The target is a NadR/Ttd14 AAA domain-containing protein from Chlamydiia, represented by this sequence: MRIAVSGTHHSGKSTLVEALEKELKGYVAMDEPYFLLEQEGYIFSDPPVVADFEEQFWYCLDLIEESGPNVLLDRCPLDFLAYAMVISKKVDVVSWIEEMEEALAFLDLIVFLPIESPDRISVPSSENEKFRKKANEKMEELILDDSLGILGKIKVLEVEGDLESRVRLVRLGMES

The starting design is a 64-residue minibinder: MTEEELRQAWVEAHLIAKQLRRELAAARRRGSSGSVIAELQRYLQRPLAFIREYRANRRERRRR

Structure prediction before any mutation:
Amino acid sequence: MRIAVSGTHHSGKSTLVEALEKELKGYVAMDEPYFLLEQEGYIFSDPPVVADFEEQFWYCLDLIEESGPNVLLDRCPLDFLAYAMVISKKVDVVSWIEEMEEALAFLDLIVFLPIESPDRISVPSSENEKFRKKANEKMEELILDDSLGILGKIKVLEVEGDLESRVRLVRLGMES
Amino acid sequence: MTEEELRQAWVEAHLIAKQLRRELAAARRRGSSGSVIAELQRYLQRPLAFIREYRANRRERRRR
């Protein structure tokens, strides 16, 4: 299977990807697009701009299409669309949907990790925390709710709890 | 090389780079010499160059 692990920054994605790589025989994990771009000399803006998420989106498409079967991917293309939409209302969403269509046909499962502190709902304490919450909400819309209607037969699994519980839930979701 | 062989070589280059970065991180944690760090960084250059070229060629194909 080709499996993408989705969620905001600091959601525990990389820890889950590492654990799944150890647990799932014959699977390899690819590094996340951010890290791969940085390794290849890409210079990210601070604060990030839409072009930075677009570069990660393109890398993510290549990883899905070219990594072969039995792969664990850190991020899915909808993660980057979500981030881009949070920072700009001028994103050409139709264009991004068209570009990801071929890659989405290769994905079997998206594993989504929500923010662990949703009960801290009072006023956000910083701009970074506000951005992260908005990104998580957008990802839930695009991935859990399939708000764009583009996921087709891709399985979507939300996982919560400790690491062992998340690994167990993913294994069970792969069987069904 | 066939298209499939190039694709497999690209995946292998990613895995080699990943392992070299793990070795580099471990060497830094041990306080290894600057020459050891530089040697590991030099070993990374080949797989990284392949990774970049493969993606550049793929993006060119998409535009056609």

The site on the target is rich in acidic side chains, including Glu21, Asp31, Glu40 and a helical cluster of Asp62, Glu65 and Glu66. Among them lie the more hydrophobic Val28, Met30, Leu36, Tyr59 and Leu63. The binder meets this surface with two helices. The first presents Arg7, Trp10, Val11, His14, Leu15, Lys18 and Arg21, and the second contributes an arginine-rich face running from Leu48 to Arg62. All structures here are modelled, and every verdict on binding is predicted from them rather than measured. Each mutant is made from, and compared with, the best design so far, called the template.

The first mutant, K18T/R21Q, is a poorer predicted binder than the starting design. Binder Lys18 forms a salt bridge with target Glu21 and a hydrogen bond to the backbone of Ala29, and the shorter threonine trades both for a hydrogen bond to Asp31. At binder position 21, glutamine keeps the contacts with target Phe35 and Gln39 but gives up a salt bridge to Asp31. The lost charge pairs may account for the result, although this mutant alone cannot show which replacement is responsible.

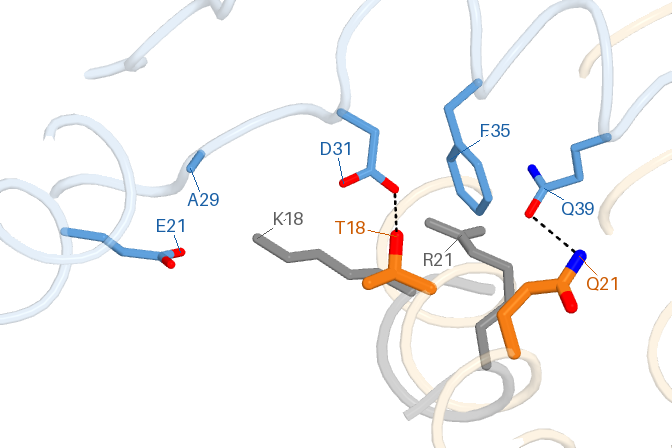
K18T/R21Q is shown with the old side chains in gray, the new ones in orange, and target Glu21, Ala29, Asp31, Phe35 and Gln39 in blue. Dashes in these pictures mark polar contacts in a single prediction; the discussion ignores those that don't recur across predictions.

The replacement R52I is expected to enhance affinity. In the second helix, arginine and isoleucine both rest against target Glu40, and the arginine has no salt bridge to lose. Elsewhere, binder His14 gains a hydrogen bond to target Tyr59, while binder Arg21 loses one to Gln39. These small shifts do not clearly explain the gain. R52I is carried forward in the template.

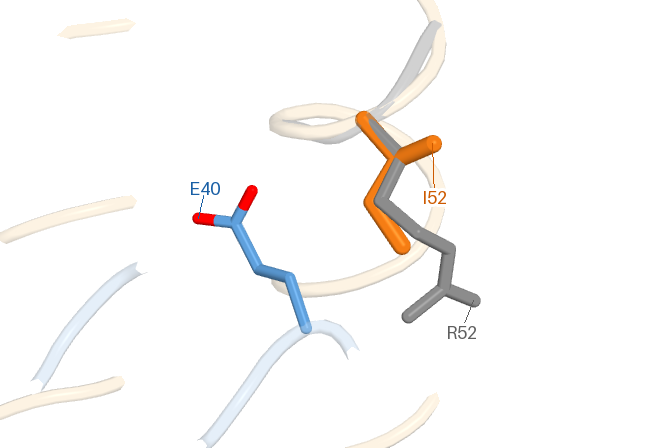
R52I is shown beside target Glu40.

With H14Y, predicted affinity is lower. His14, in the binder's first helix, lies against target Met30, Leu36 and Tyr59 and hydrogen bonds to the last of these. Tyrosine still touches Met30 and Leu36, but leaves Tyr59 for Leu63 and a hydrogen bond to the backbone of Asp31. The neighbouring binder residue, Leu15, also loses contact with target Val28, which suggests that the larger ring disturbs the seating of the helix.

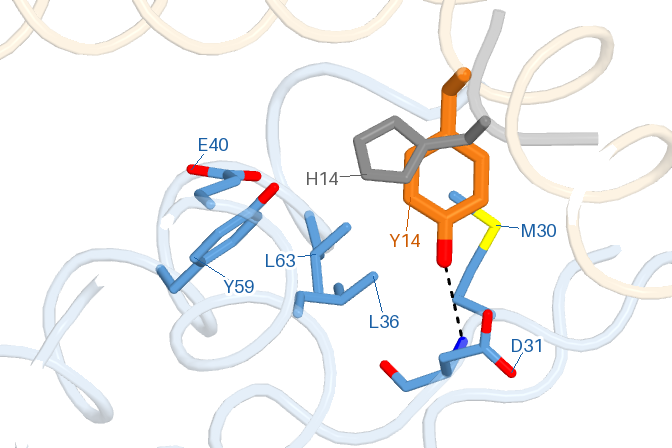
H14Y is shown among target Met30, Asp31, Leu36, Tyr59 and Leu63.

R55L brings a large predicted loss. Arg55 of the second helix does two jobs, lying along target Tyr59 and forming a salt bridge with Asp62. Leucine touches both residues but offers the carboxylate neither a charge nor a hydrogen bond, and the bond between binder His14 and Tyr59 disappears as well. Binder Arg59 picks up a salt bridge to Asp62, apparently without making up the difference. Placing a nonpolar group against an acid is the likely cost.

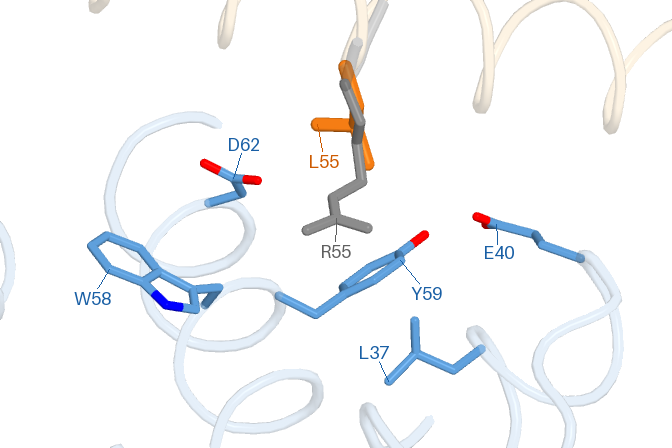
R55L is shown with target Leu37, Glu40, Trp58, Tyr59 and Asp62.

Near the start of the first helix, R7A is computed to be unfavorable. Binder Arg7 lies against target Glu66 and donates a hydrogen bond to its backbone, whereas alanine scarcely reaches that residue. Although binder Trp10 gains a contact with target Tyr59, this end of the helix seems to benefit from a long side chain that can donate a hydrogen bond.

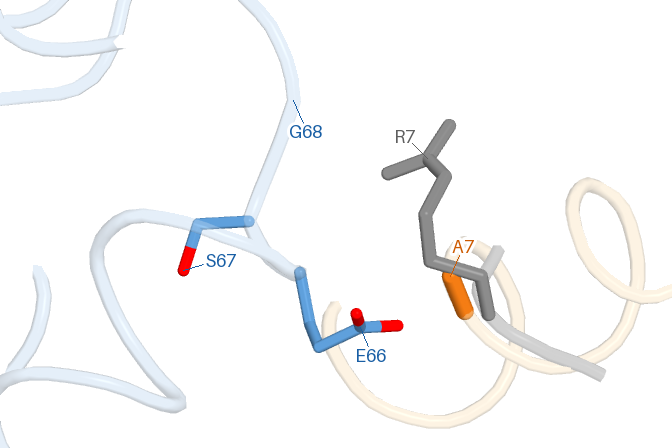
R7A is shown near target Glu66, Ser67 and Gly68.

The mutant R55Q is expected to reduce affinity. Glutamine preserves the contact with target Tyr59 and turns the salt bridge to Asp62 into a hydrogen bond, while binder Ile51 settles against target Glu40. The predicted loss is smaller than with leucine. The series suggests that Asp62 is best served from this position by a positive charge, less well by a neutral donor and poorly by a hydrocarbon.

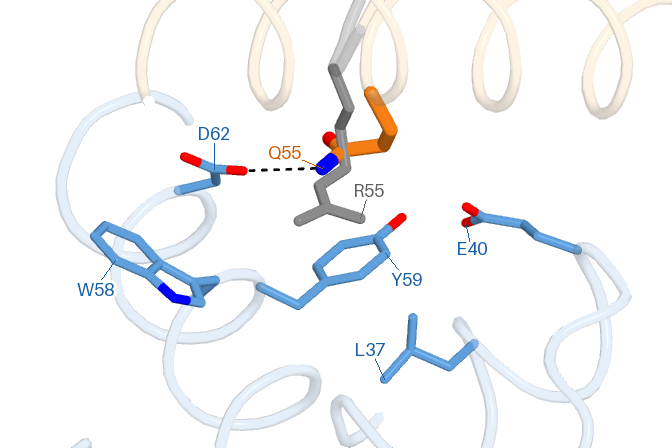
R55Q is shown with target Leu37, Glu40, Trp58, Tyr59 and Asp62.

Predicted affinity is much lower for L48F/R59K. Both positions are in the second helix and are only lightly engaged in the template, where Leu48 grazes target Gln39 and Glu40 and Arg59 grazes Glu55. Phenylalanine makes firmer contact with Gln39, lysine finds no lasting partner, and binder His14 loses its hydrogen bond to target Tyr59. These changes do not explain so large an effect, and neither replacement can be singled out.

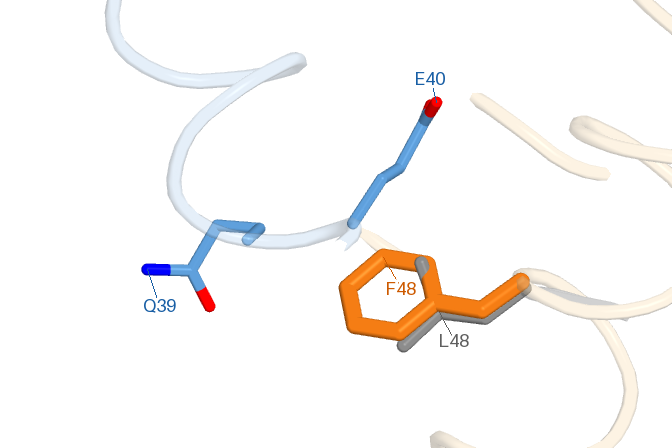
L48F is shown beside target Gln39 and Glu40.

R7Q/L15P is a far poorer predicted binder. In the template, binder Arg7 holds the backbone of target Glu66 and binder Leu15 covers Val28. The mutant cannot be placed reliably on the target, so its contacts are unknown. Proline lacks the backbone amide hydrogen that a helix needs and may distort the first helix, but the loss of Arg7 could contribute too.

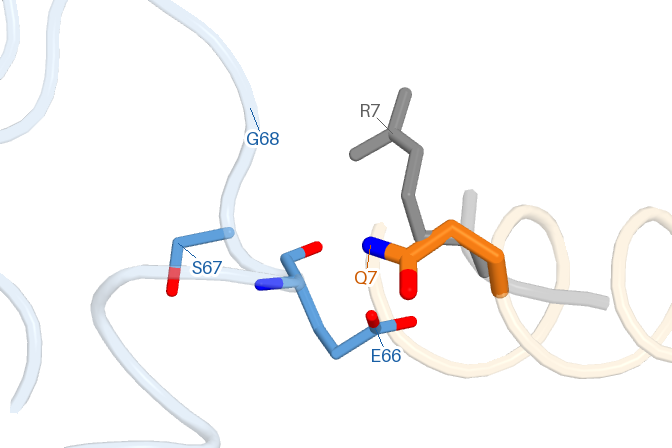
R7Q is shown near target Glu66, Ser67 and Gly68, with the mutant laid onto the template's pose.

The pair H14F/R55S is computed to be strongly unfavorable, and it too yields no dependable model of the complex. Phenylalanine cannot make the hydrogen bond that binder His14 forms with target Tyr59, and serine has neither the length nor the charge with which binder Arg55 engages Tyr59 and Asp62. Both helices may therefore lose their hold around the same target tyrosine, though the share of each replacement is unknown.

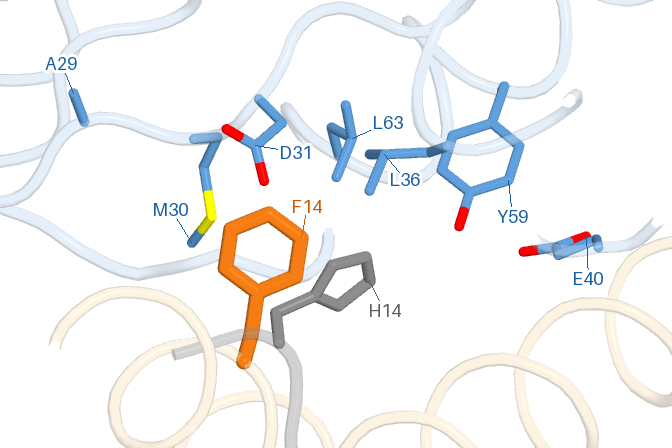
H14F is shown among target Met30, Asp31, Leu36, Tyr59 and Leu63.

Made on its own, R21Q gives a predicted gain. Binder Arg21 has a salt bridge to target Asp31 and touches Phe35 and Gln39. Glutamine gives up the salt bridge, stays against Phe35 and forms a hydrogen bond with Gln39. A salt bridge near solvent can be worth little, because both charges are well hydrated when apart, and that may be the case here. The result also points to K18T as the likely source of the loss in the first mutant, although that mutant lacked R52I. The template now carries R21Q/R52I.

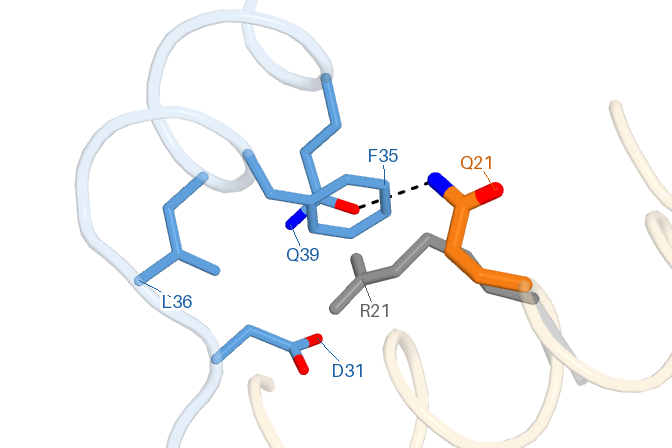
R21Q is shown with target Asp31, Phe35, Leu36 and Gln39.

For I51R/R62K, predicted affinity is higher. Binder Ile51 only brushes target Glu40 and Tyr59. Arginine in its place lies along Glu40, forms a salt bridge with it, and hydrogen bonds to Gln39 and the backbone of Leu36. At the end of the same helix, Lys62 loses the salt bridge that Arg62 makes with target Glu65. Binder Trp10 also gains contact with target Asp62, and binder Gln21 loses its hydrogen bond to Gln39. The polar network around Arg51 is a plausible source of the gain, but the replacements are not tested separately. Both join the template.

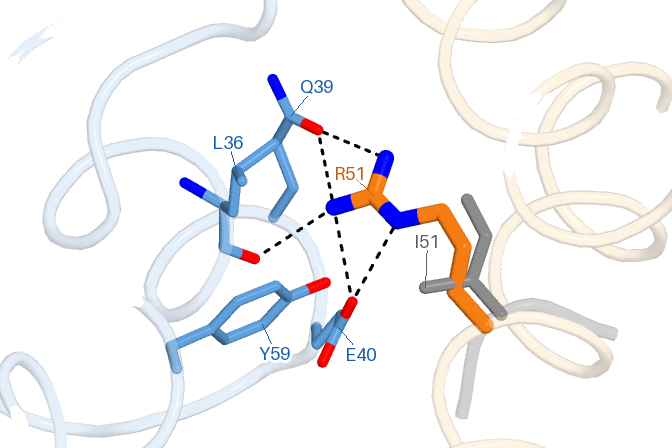
I51R is shown with target Leu36, Gln39, Glu40 and Tyr59.

R22P/R51K is expected to reduce affinity greatly, and the position of the mutant on the target becomes uncertain. Binder Arg22 makes only glancing contact with target Glu21, yet it sits in the first helix, which proline could disrupt. Lysine keeps the charge at binder position 51 but lacks the broad guanidinium group that helps arginine engage target Leu36, Gln39 and Glu40 together. Either change, or both, could be responsible.

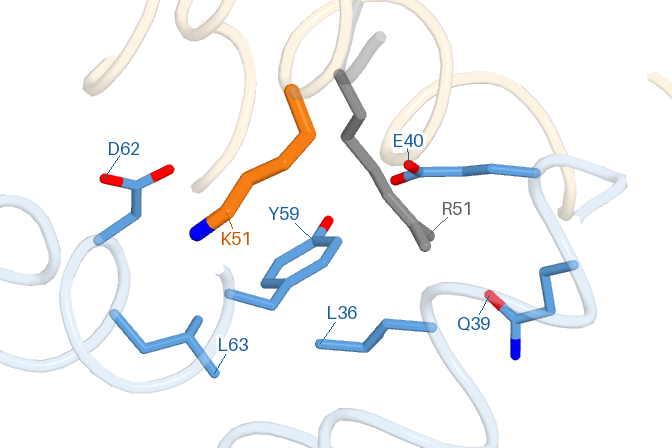
R51K is shown near target Leu36, Gln39, Glu40 and Tyr59, with the mutant laid onto the template's pose.

E12Q leaves predicted affinity about the same. Neither glutamate nor glutamine at this first-helix position keeps contact with the target, and the only new contact is between binder Gln21 and target Gln39. Removing a negative charge outside the interface appears to offer little, even against an acidic site. The template retains Glu12.

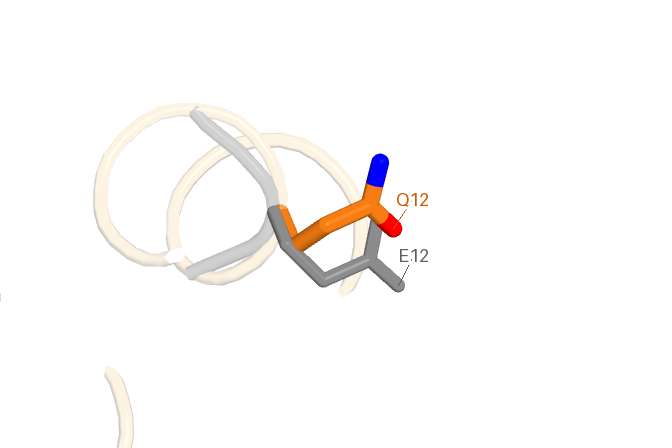
E12Q is shown with no target residue close enough to be drawn.

The charge reversal R7E produces a large predicted loss. Glutamate still lies against target Glu66, but it cannot donate arginine's hydrogen bond to the backbone, and it brings two negative charges close together. A new salt bridge from binder Lys62 to target Glu102 does not compensate. Alanine at this position only removes an interaction, whereas glutamate probably adds repulsion, which would explain the greater penalty.

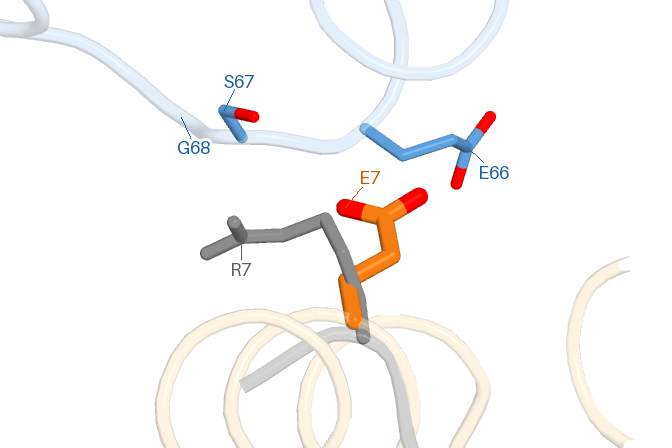
R7E is shown near target Glu66, Ser67 and Gly68.

The mutant H14L/L48V is computed to be roughly neutral. Leucine at binder position 14 keeps the contacts with target Met30 and Leu36, loses the hydrogen bond to Tyr59 and reaches Leu63, while binder Leu15 gains contact with Met30. Valine at binder position 48 touches target Glu40 as well as Gln39. Added nonpolar contact may balance the lost hydrogen bond, although the two replacements could also offset each other. Set beside H14Y, this suggests that fit matters more at position 14 than the bond to Tyr59. The template is unchanged.

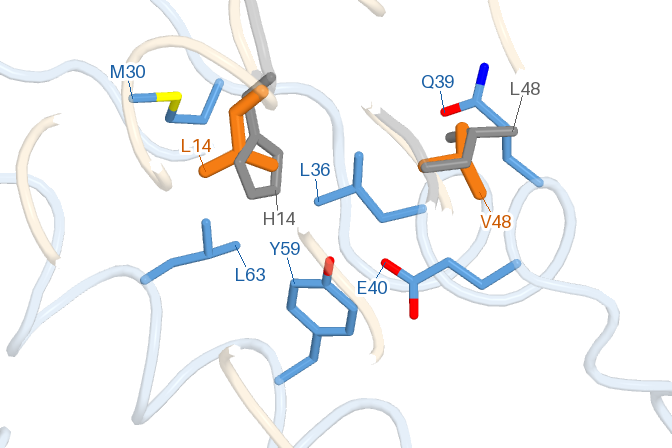
H14L/L48V is shown with target Met30, Leu36, Gln39, Glu40, Tyr59 and Leu63.

With E53Q, no appreciable change in affinity is expected. Binder position 53 lies between the interface residues Ile52 and Tyr54, but successive side chains of a helix point about 100 degrees apart, and neither glutamate nor glutamine here engages the target. The replacement is not kept.

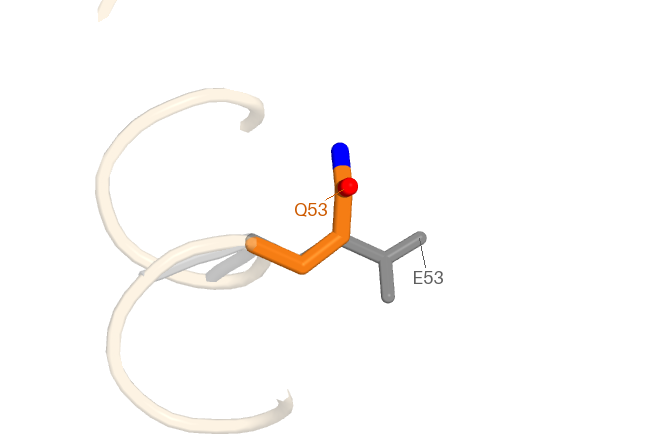
E53Q is shown with no target residue near enough to appear.

N57D is about as good a predicted binder as the template. Neither side chain at this second-helix position has a stable partner on the target, and elsewhere binder Gln21 comes against target Gln39. The contrast with R7E suggests that the cost of a new negative charge depends on how close it comes to the target's acids. Asn57 stays in the template.

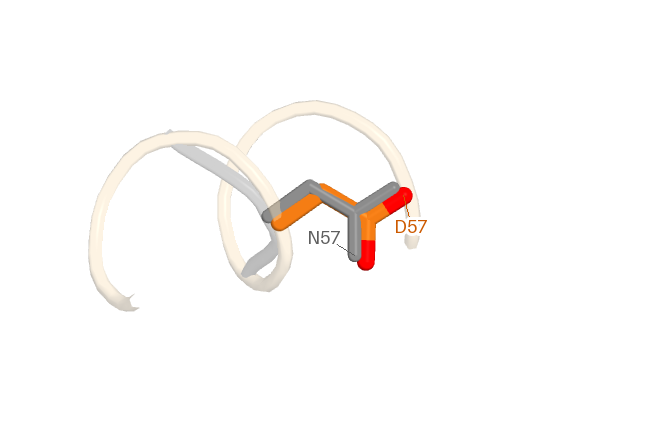
N57D is shown with no target residue within drawing range.

W10L is computed to be highly unfavorable. Binder Trp10, in the first helix, spreads its indole ring across target Tyr59, Asp62, Leu63 and Glu66. With leucine there, no trustworthy arrangement of the complex emerges. Hydrophobic character alone thus seems insufficient, probably because the smaller, branched side chain cannot span successive turns of the target helix as the flat ring does.

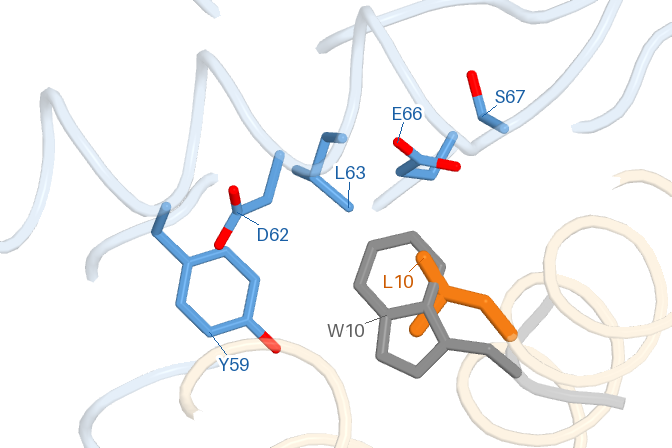
W10L is shown with target Tyr59, Asp62, Leu63, Glu66 and Ser67.

The best design overall carries R21Q/I51R/R52I/R62K. It is a far better predicted binder than the starting design, and its interface is modelled with confidence. Its sequence is: MTEEELRQAWVEAHLIAKQLQRELAAARRRGSSGSVIAELQRYLQRPLAFRIEYRANRRERKRR

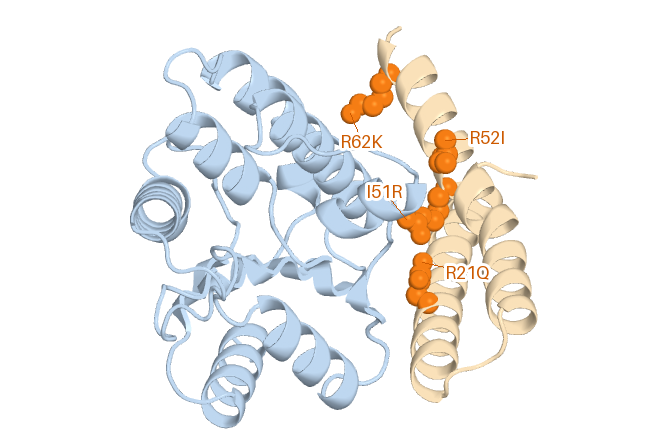
The whole final complex is shown with the target in pale blue, the binder in pale orange and the side chains that differ from the start as orange spheres.

Against this target, the predictions favor a binder that covers the hydrophobic residues of the site and places positive side chains at particular acids around them. On the first helix, this means a broad aromatic ring, Trp10, over target Tyr59 and Leu63, and a long positive donor, Arg7, at target Glu66. Binder position 14 suits a medium-sized side chain against target Met30 and Leu36, either histidine or possibly leucine. Binder Val11 and Leu15 add contact with target Ser67 and Val28, and binder Lys18 appears worth keeping for its links to Glu21 and Ala29.

On the second helix, the predictions favor Arg55 for its pairing with target Asp62. The best design also has Arg51 reaching target Leu36, Gln39 and Glu40, while its Tyr54 and Arg58 engage the acidic cluster, though these two are never varied. Positive charge is not preferred everywhere, since glutamine at binder position 21 and isoleucine at 52 are both predicted to do better than arginine, and the charge changes at noncontacting positions 12, 53 and 57 matter little. The predictions argue against an acid facing target Glu66, a neutral side chain at binder position 55, a smaller one at 7 or 10, and a larger ring at 14. Proline in the first helix and the L48F/R59K combination are also best avoided, although the evidence for these comes only from double mutants.